# Reshaping a nanobody against an Actinocatenispora cupin

The target was a cupin from Actinocatenispora, possibly one domain of a larger protein.

Target sequence: MPALSYADAPTVEAHGISARPMAVPSRGSTELAIWYLTVPPHSDPQQHSVDREEVFVVRSGVLSGHIDGAAVAAGPGDALLVPPGVEFAVGNSGDEPAVALVCTSAGVTATVQGAPVTPPWSR

Starting nanobody: QVQLVESGGGLVQAGGSLRLSCTASGYDFAFDGMAWYRQAPGKERELVAAISYGGITNYADSVKGRFTISRDNTKNTVSLQMDSLKPEDTAVYYCNAIRLAGHYSFAPHFWGQGTQVTVSS

The predicted pose of the binder on its target:
Amino acid sequence: MPALSYADAPTVEAHGISARPMAVPSRGSTELAIWYLTVPPHSDPQQHSVDREEVFVVRSGVLSGHIDGAAVAAGPGDALLVPPGVEFAVGNSGDEPAVALVCTSAGVTATVQGAPVTPPWSR
Amino acid sequence: QVQLVESGGGLVQAGGSLRLSCTASGYDFAFDGMAWYRQAPGKERELVAAISYGGITNYADSVKGRFTISRDNTKNTVSLQMDSLKPEDTAVYYCNAIRLAGHYSFAPHFWGQGTQVTVSS
Repeated sequence: MPALSYADAPTVEAHGISARPMAVPSRGSTELAIWYLTVPPHSDPQQHSVDREEVFVVRSGVLSGHIDGAAVAAGPGDALLVPPGVEFAVGNSGDEPAVALVCTSAGVTATVQGAPVTPPWSR
Repeated sequence: QVQLVESGGGLVQAGGSLRLSCTASGYDFAFDGMAWYRQAPGKERELVAAISYGGITNYADSVKGRFTISRDNTKNTVSLQMDSLKPEDTAVYYCNAIRLAGHYSFAPHFWGQGTQVTVSS
């Protein structure tokens, strides 16, 4: 398996929020889905859940939000752990961009307002 | 422009079956989620069945065991097999598709024009 280039990764971006798949099935992974997430300041994402464990490892800035109703925040080097099936919304209430490495299982499915969707950044 | 075109609606007697189909035109990509909604006169539009790109499904309680959603990701087609139809299934059925953009905060829905299903006693 060759090295997976950051520069060649197909980025999914809107409104300054980007997901940059690194090790995902479309790039040859079989068990994991891993992408970089960049979140601009003052971003409030929609609440959703995922059917597999999802971890945010913060590289820079601060991620903040709620997981299963509890307020959370993570700075550089910290991680947020989202169990399968719980509602969460993680964004950036700060003044600087936040970057995290996001890790979950290949084949992860999100649920948004009762509808299952496959995140394109995980494919 | 994405266009969703439904087909397969019509009039059927109670206990009968119909198969709805919906095809996206003008684009060569798979949606992140597809669904069927329905709206009966005087009622709000409600989710009937949904299916993710990966094949994970969710059904309204009122249709479980009678309806089956399926999709063909290469053709951007979603189908709804409706068996054991009841008069209360009478509604306009709408095809729905979701393409996520910019995290979950930006999940535009695309809607078809709807197809009438009428179940007579």

The starting site centred on the target's C-terminal stretch, T109 to R123. The nanobody's CDR1 and CDR2 loops hydrogen-bonded along it, while CDR3 covered its hydrophobic side chains and reached target H15, I17, L37 and H48. Numbering is sequential along each chain and follows no antibody scheme.

All structures and binding outcomes here were predicted by computation, and none came from an assay. Each variant was built on, and compared with, the best design so far, called the incumbent.

## 1. S52D+L100R+Y104T

S52D+L100R+Y104T was flagged as probably far looser than the starting design and was discarded. Binder S52 had rested against target P116 and V117, while L100 and Y104 shared target P119 and W121. Placing charges on this nonpolar surface may have been costly, but no reliable pose emerged to show it.

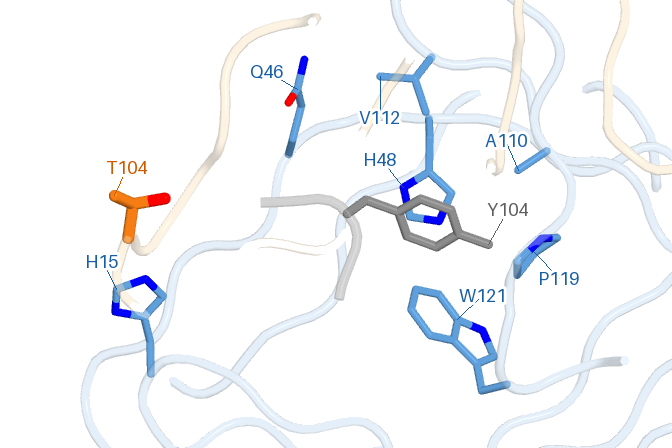
Y104T overlaid on the earlier pose, with the old side chain gray, the new one orange, and target residues including H48, V112 and W121 blue. Only one of the repeated predictions is pictured each time, with dashes for its possible hydrogen bonds; the description keeps to bonds found in a majority of the models.

## 2. A107F

Our model suggested that A107F enhanced recognition of the target, and it became the incumbent. The CDR3 alanine had made no lasting contact, whereas phenylalanine reached target Q46, V112 and Q113, probably covering surface that a methyl group could not. Hydrogen bonds also appeared from binder H103 to target W35, and between the backbones of binder Y104 and target Q46.

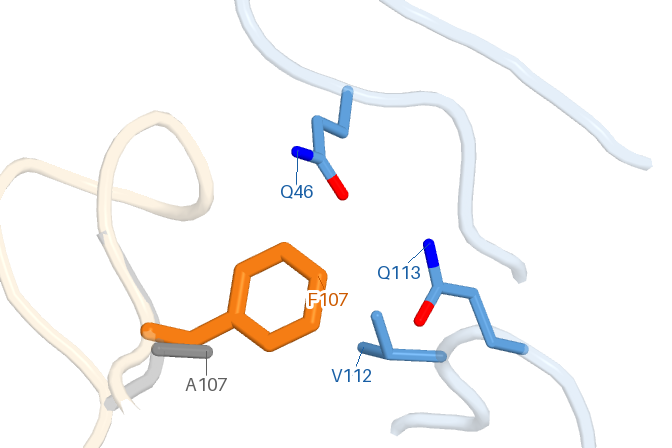
A107F with target Q46, V112 and Q113.

## 3. D28T+F29G+A30S+G54D

For D28T+F29G+A30S+G54D, the computed binding was tighter, and all four changes were carried forward. The three CDR1 positions had little or no target contact before or after. In CDR2, D54 kept glycine's backbone hydrogen bond to target T118 and added packing against it. That was a plausible contribution, though it was never tested alone.

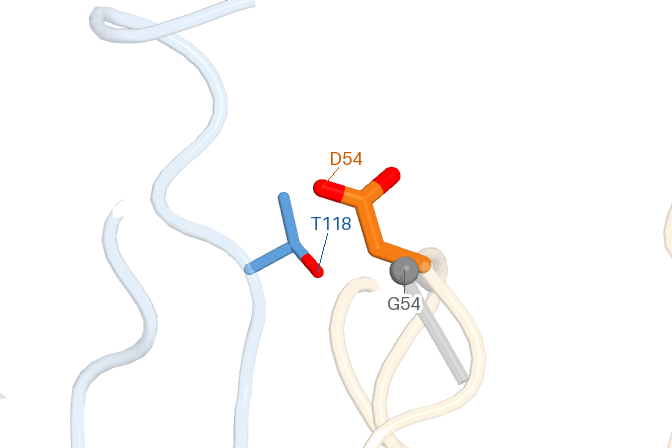
G54D with target T118.

## 4. I51V+S52D+I56K+L100M

I51V+S52D+I56K+L100M was flagged as probably much looser than the incumbent and was dropped. Binder D52 added a hydrogen bond to target T109, and K56 formed a salt bridge with target D51. However, K56 lost target P116 and M100 lost target P119, while binder position 51 stayed peripheral. The new polar contacts may not have repaid the lost proline packing and the cost of stripping water from charges.

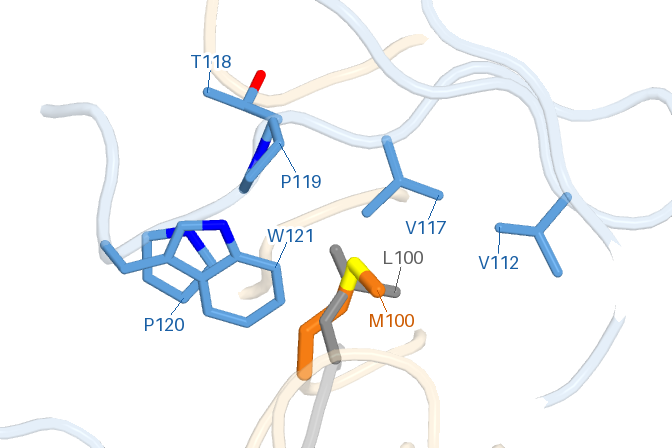
L100M with target V117, P119, P120 and W121.

## 5. F106Y

Our model suggested that F106Y left recognition essentially unaffected, so the incumbent stood. Either ring at this CDR3 position lay against target H15, and the added hydroxyl found no partner.

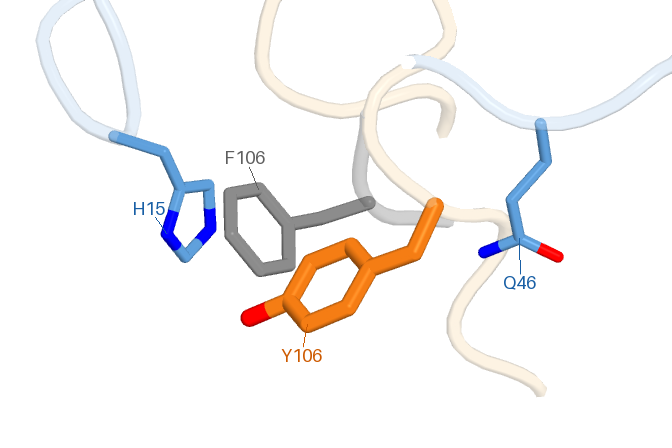
F106Y with target H15 and Q46.

## 6. H109L

Computed binding for H109L was about the same, and the change was not kept. Both side chains only grazed target Q113, so this CDR3 position apparently contributed little in that pose.

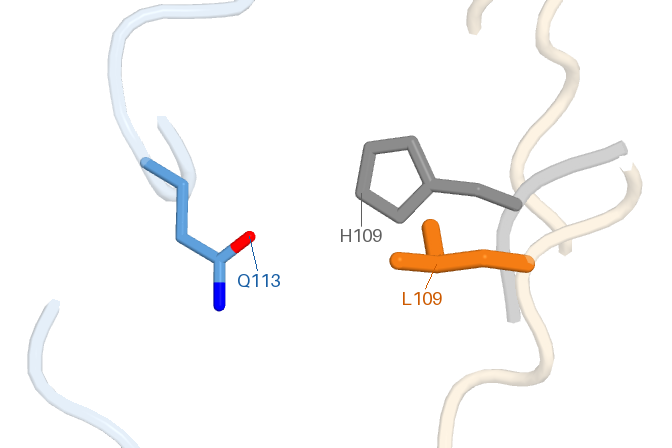
H109L with target Q113.

## 7. I51R+L100P+F106S+F107L

I51R+L100P+F106S+F107L was flagged as probably far looser and was set aside. Three CDR3 side chains shrank: P100 lost target P119 and P120, S106 scarcely reached target H15, and L107 lost target Q113. Binder R51 remained marginal. The reduced hydrophobic coverage probably outweighed gains elsewhere, including a salt bridge from binder D54 to target R123.

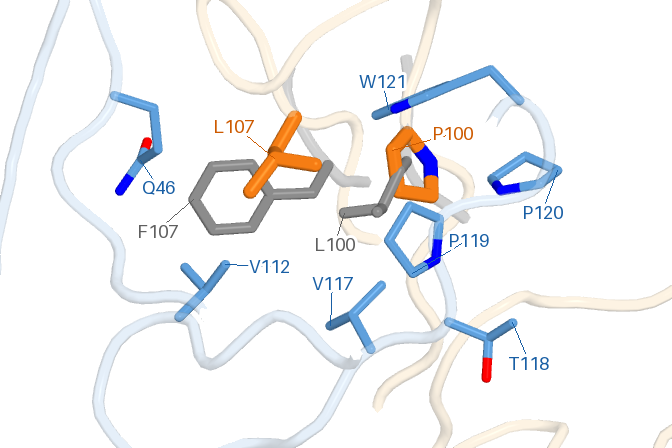
L100P+F107L with target Q46, V112, V117 and W121.

## 8. Y104T+F106Y+P108H

Our model suggested that Y104T+F106Y+P108H improved recognition, making this variant the incumbent. Binder T104 gave up tyrosine's contacts with target Q46, V112 and W121, but hydrogen-bonded to target H48 and packed against A110 and P119. Binder Y106 left target H15 for a pocket of I17, V39, S43, D44, P45 and G91, where it bonded to the S43 backbone. Binder H108, like the proline before it, made no stable contact.

Nearby, binder A101 gained target A14 and I17, and the G102 backbone bonded to target W35. Since F106Y alone had been neutral, the accompanying changes probably let CDR3 rearrange and seat the tyrosine. A neutral change can be worth retrying in a new context.

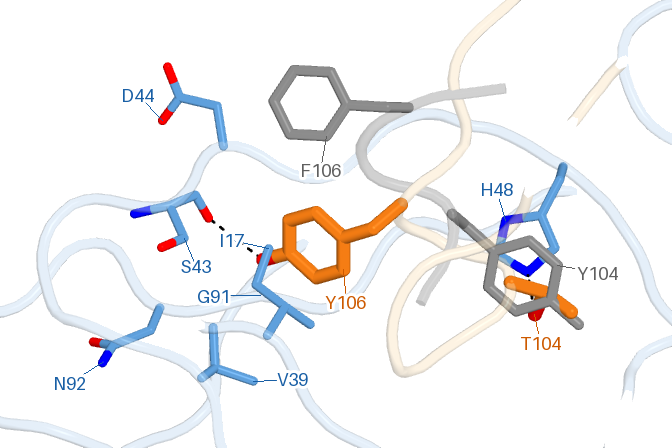
Y104T+F106Y with target I17, V39, S43, H48 and G91.

## 9. T104S

For T104S, computed binding was essentially unaltered, and threonine stayed. Serine preserved the hydrogen bond to target H48 but lost packing against A110 and P119, while binder L100 regained target P120. The threonine methyl therefore seemed dispensable.

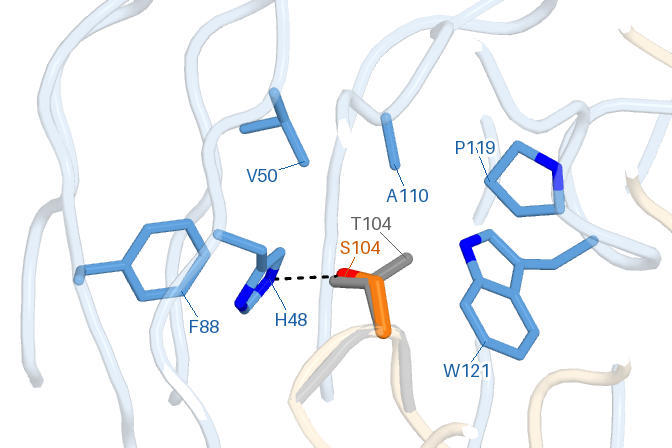
T104S with target H48, A110 and P119.

## 10. D32G+G33L+I98V+A101G

D32G+G33L+I98V+A101G was flagged as probably much looser and was rejected. In CDR1, G32 retained the backbone bond to target T118 but lost the salt bridge to R123 and packing against P120. In CDR3, V98 fell short of target V117, and G101 only brushed target A14 and I17. Binder L33 gained packing against target V117, apparently too little to offset three trimmed side chains.

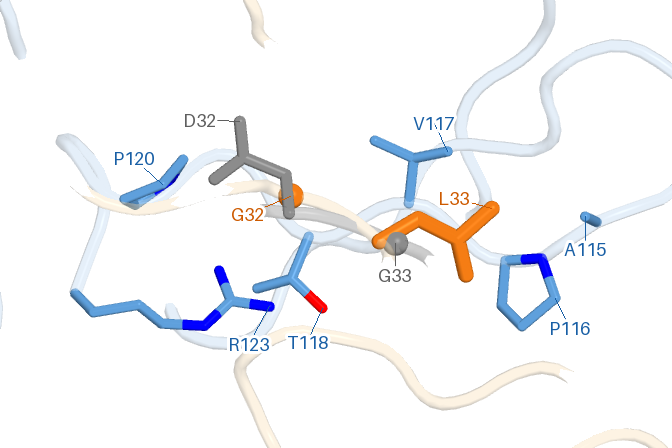
D32G+G33L with target V117, T118, P120 and R123.

## 11. S52W+D54W+G102V+Y106K

Our model suggested that S52W+D54W+G102V+Y106K severely hindered recognition, so it was discarded. With no dependable pose, the cause remained uncertain. Tryptophans may have crowded target P116 to T118, valine may have disturbed glycine's backbone bonds to target I17 and W35, and lysine offered no ring for the tyrosine pocket.

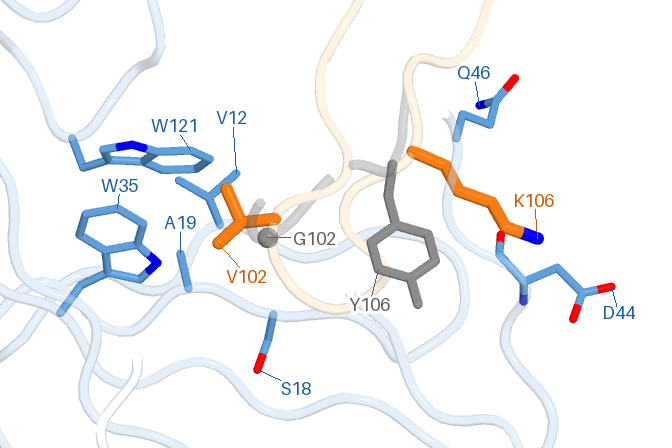
Y106K+G102V overlaid on the earlier pose, with target S18, W35, D44 and Q46.

## 12. D32S+G33N+Y53H+Y106I

Computed binding for D32S+G33N+Y53H+Y106I was far weaker, and the incumbent remained. The changes replaced two partners of target R123, binder D32 and Y53, enlarged a glycine beside target V117, and removed the pocket-filling ring. Any of these could have mattered, but the pose was too uncertain to tell.

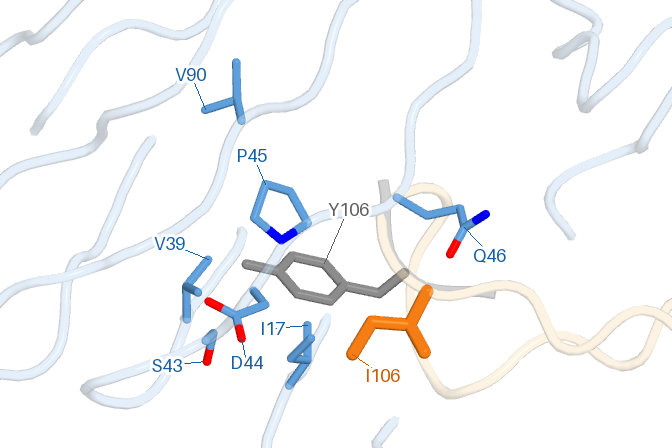
Y106I with target I17, V39, S43 and P45.

## 13. Y106I

Y106I alone was flagged as probably far looser and was not kept. Of the pocket residues, isoleucine reached only target I17, and the bond to the S43 backbone disappeared. Binder A101 also lost target I17, and G102 lost its bond to target W35. Hydrophobicity alone seemed insufficient, as the pocket apparently suited a long ring tipped with a hydroxyl.

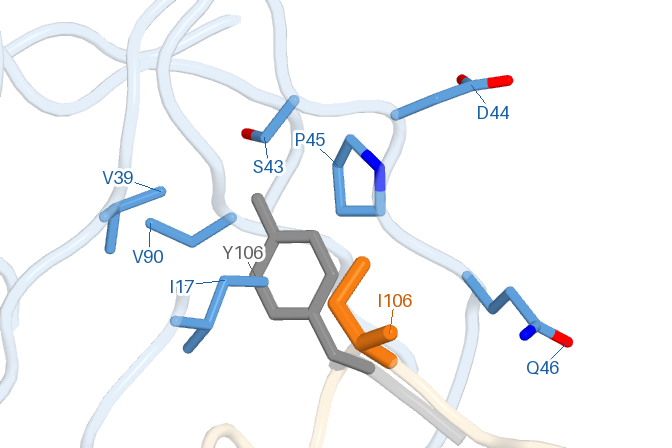
Y106I with target I17, V39, S43, D44 and P45.

## 14. D54G+I56T+F107A+H109F

Our model suggested that D54G+I56T+F107A+H109F greatly impaired recognition, and it was dropped. Binder G54 and A107 kept their backbone bonds but lost their packing, against target T118 and against Q46, V112 and Q113 respectively. Binder T56 retained its partners, while F109 traded a hydrogen bond to target Q113 for packing. The salt bridge from binder D32 to target R123 also broke. Variant 2 made the missing ring at 107 a likely contributor.

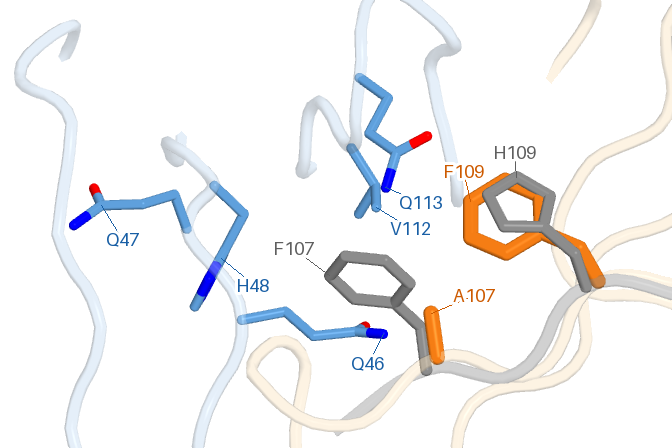
F107A+H109F with target Q46, V112 and Q113.

## 15. F107L

For F107L, computed binding was weaker, so phenylalanine stayed. Leucine still met target Q46 and V112 but missed Q113, which also lost its hydrogen bond with binder H109. The broader aromatic ring probably spanned this patch better.

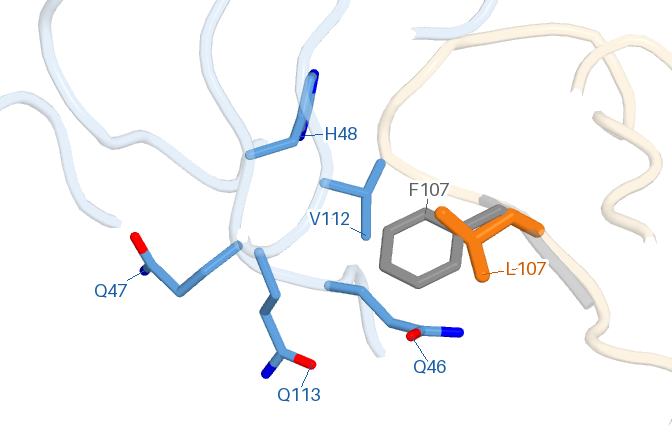
F107L with target Q46, V112 and Q113.

## 16. L100I+T104I+F107Y

L100I+T104I+F107Y was flagged as probably much looser and was rejected. Binder I100 exchanged target P119 for P120. Binder I104 reached target V112 and V117 but could not hydrogen-bond to H48, and binder Y107 bonded to the target Q47 backbone while losing Q113. Binder G102 and Y106 also lost hydrogen bonds, suggesting that these modest substitutions together unsettled the loop.

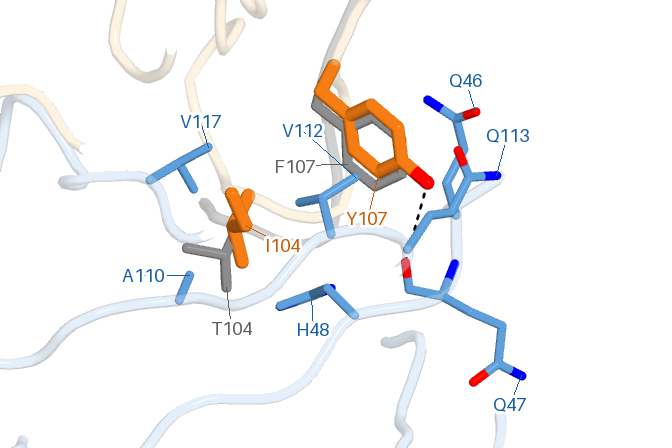
T104I+F107Y with target Q47, H48, V112 and Q113.

## 17. A101S

Our model suggested that A101S hindered recognition, and alanine was retained. Serine kept target A14 but lost I17, although binder H108 gained contact with target H15. A hydroxyl probably suited this small nonpolar patch poorly.

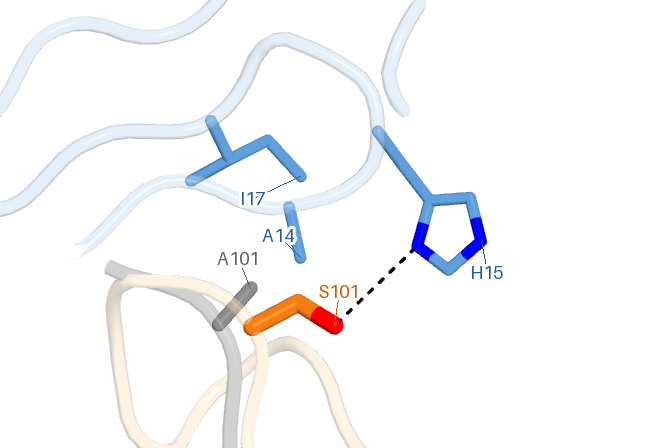
A101S with target A14, H15 and I17.

## The resulting design

Variant 8 was the best overall, with far better predicted binding than the start and a confidently modelled interface. It carried D28T+F29G+A30S+G54D+Y104T+F106Y+A107F+P108H.

Final nanobody: QVQLVESGGGLVQAGGSLRLSCTASGYTGSFDGMAWYRQAPGKERELVAAISYDGITNYADSVKGRFTISRDNTKNTVSLQMDSLKPEDTAVYYCNAIRLAGHTSYFHHFWGQGTQVTVSS

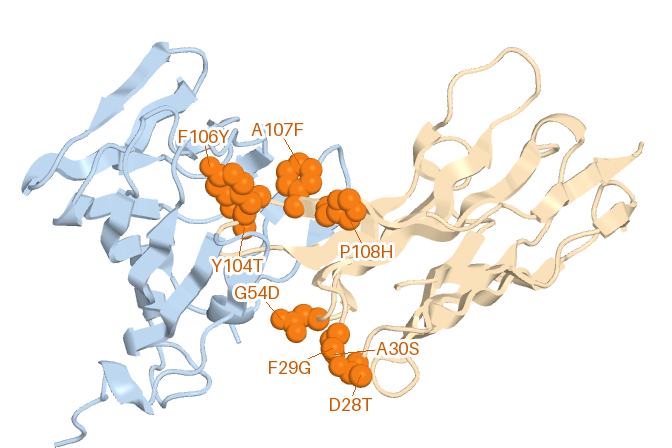
The final complex, with the target pale blue, the binder pale orange, and side chains that differ from the start as orange spheres.

## What this target wants from a binder

The clearest predicted preferences lay in CDR3, where single changes isolated them. They favored tyrosine at 106 for the pocket around target I17, V39 and S43, phenylalanine at 107 across target Q46, V112 and Q113, and alanine over serine at 101. In the final loop, either threonine or serine at 104 supplied a hydrogen bond to target H48.

Less directly, combined changes favored keeping binder L100 against target V117, P119 and W121, an acidic D32 opposite target R123, and glycine at 102. They also supported a small, neutral S52 within a CDR2 that packed against target P116 and hydrogen-bonded to T118.

The predictions argued against replacing the rings at binder 106 and 107 with aliphatic side chains and, more tentatively, against adding charge at 52, 56 or 100. They favored preserving the fit of the whole loop, since variants that gained a hydrogen bond or salt bridge while shedding established contacts often fared worse.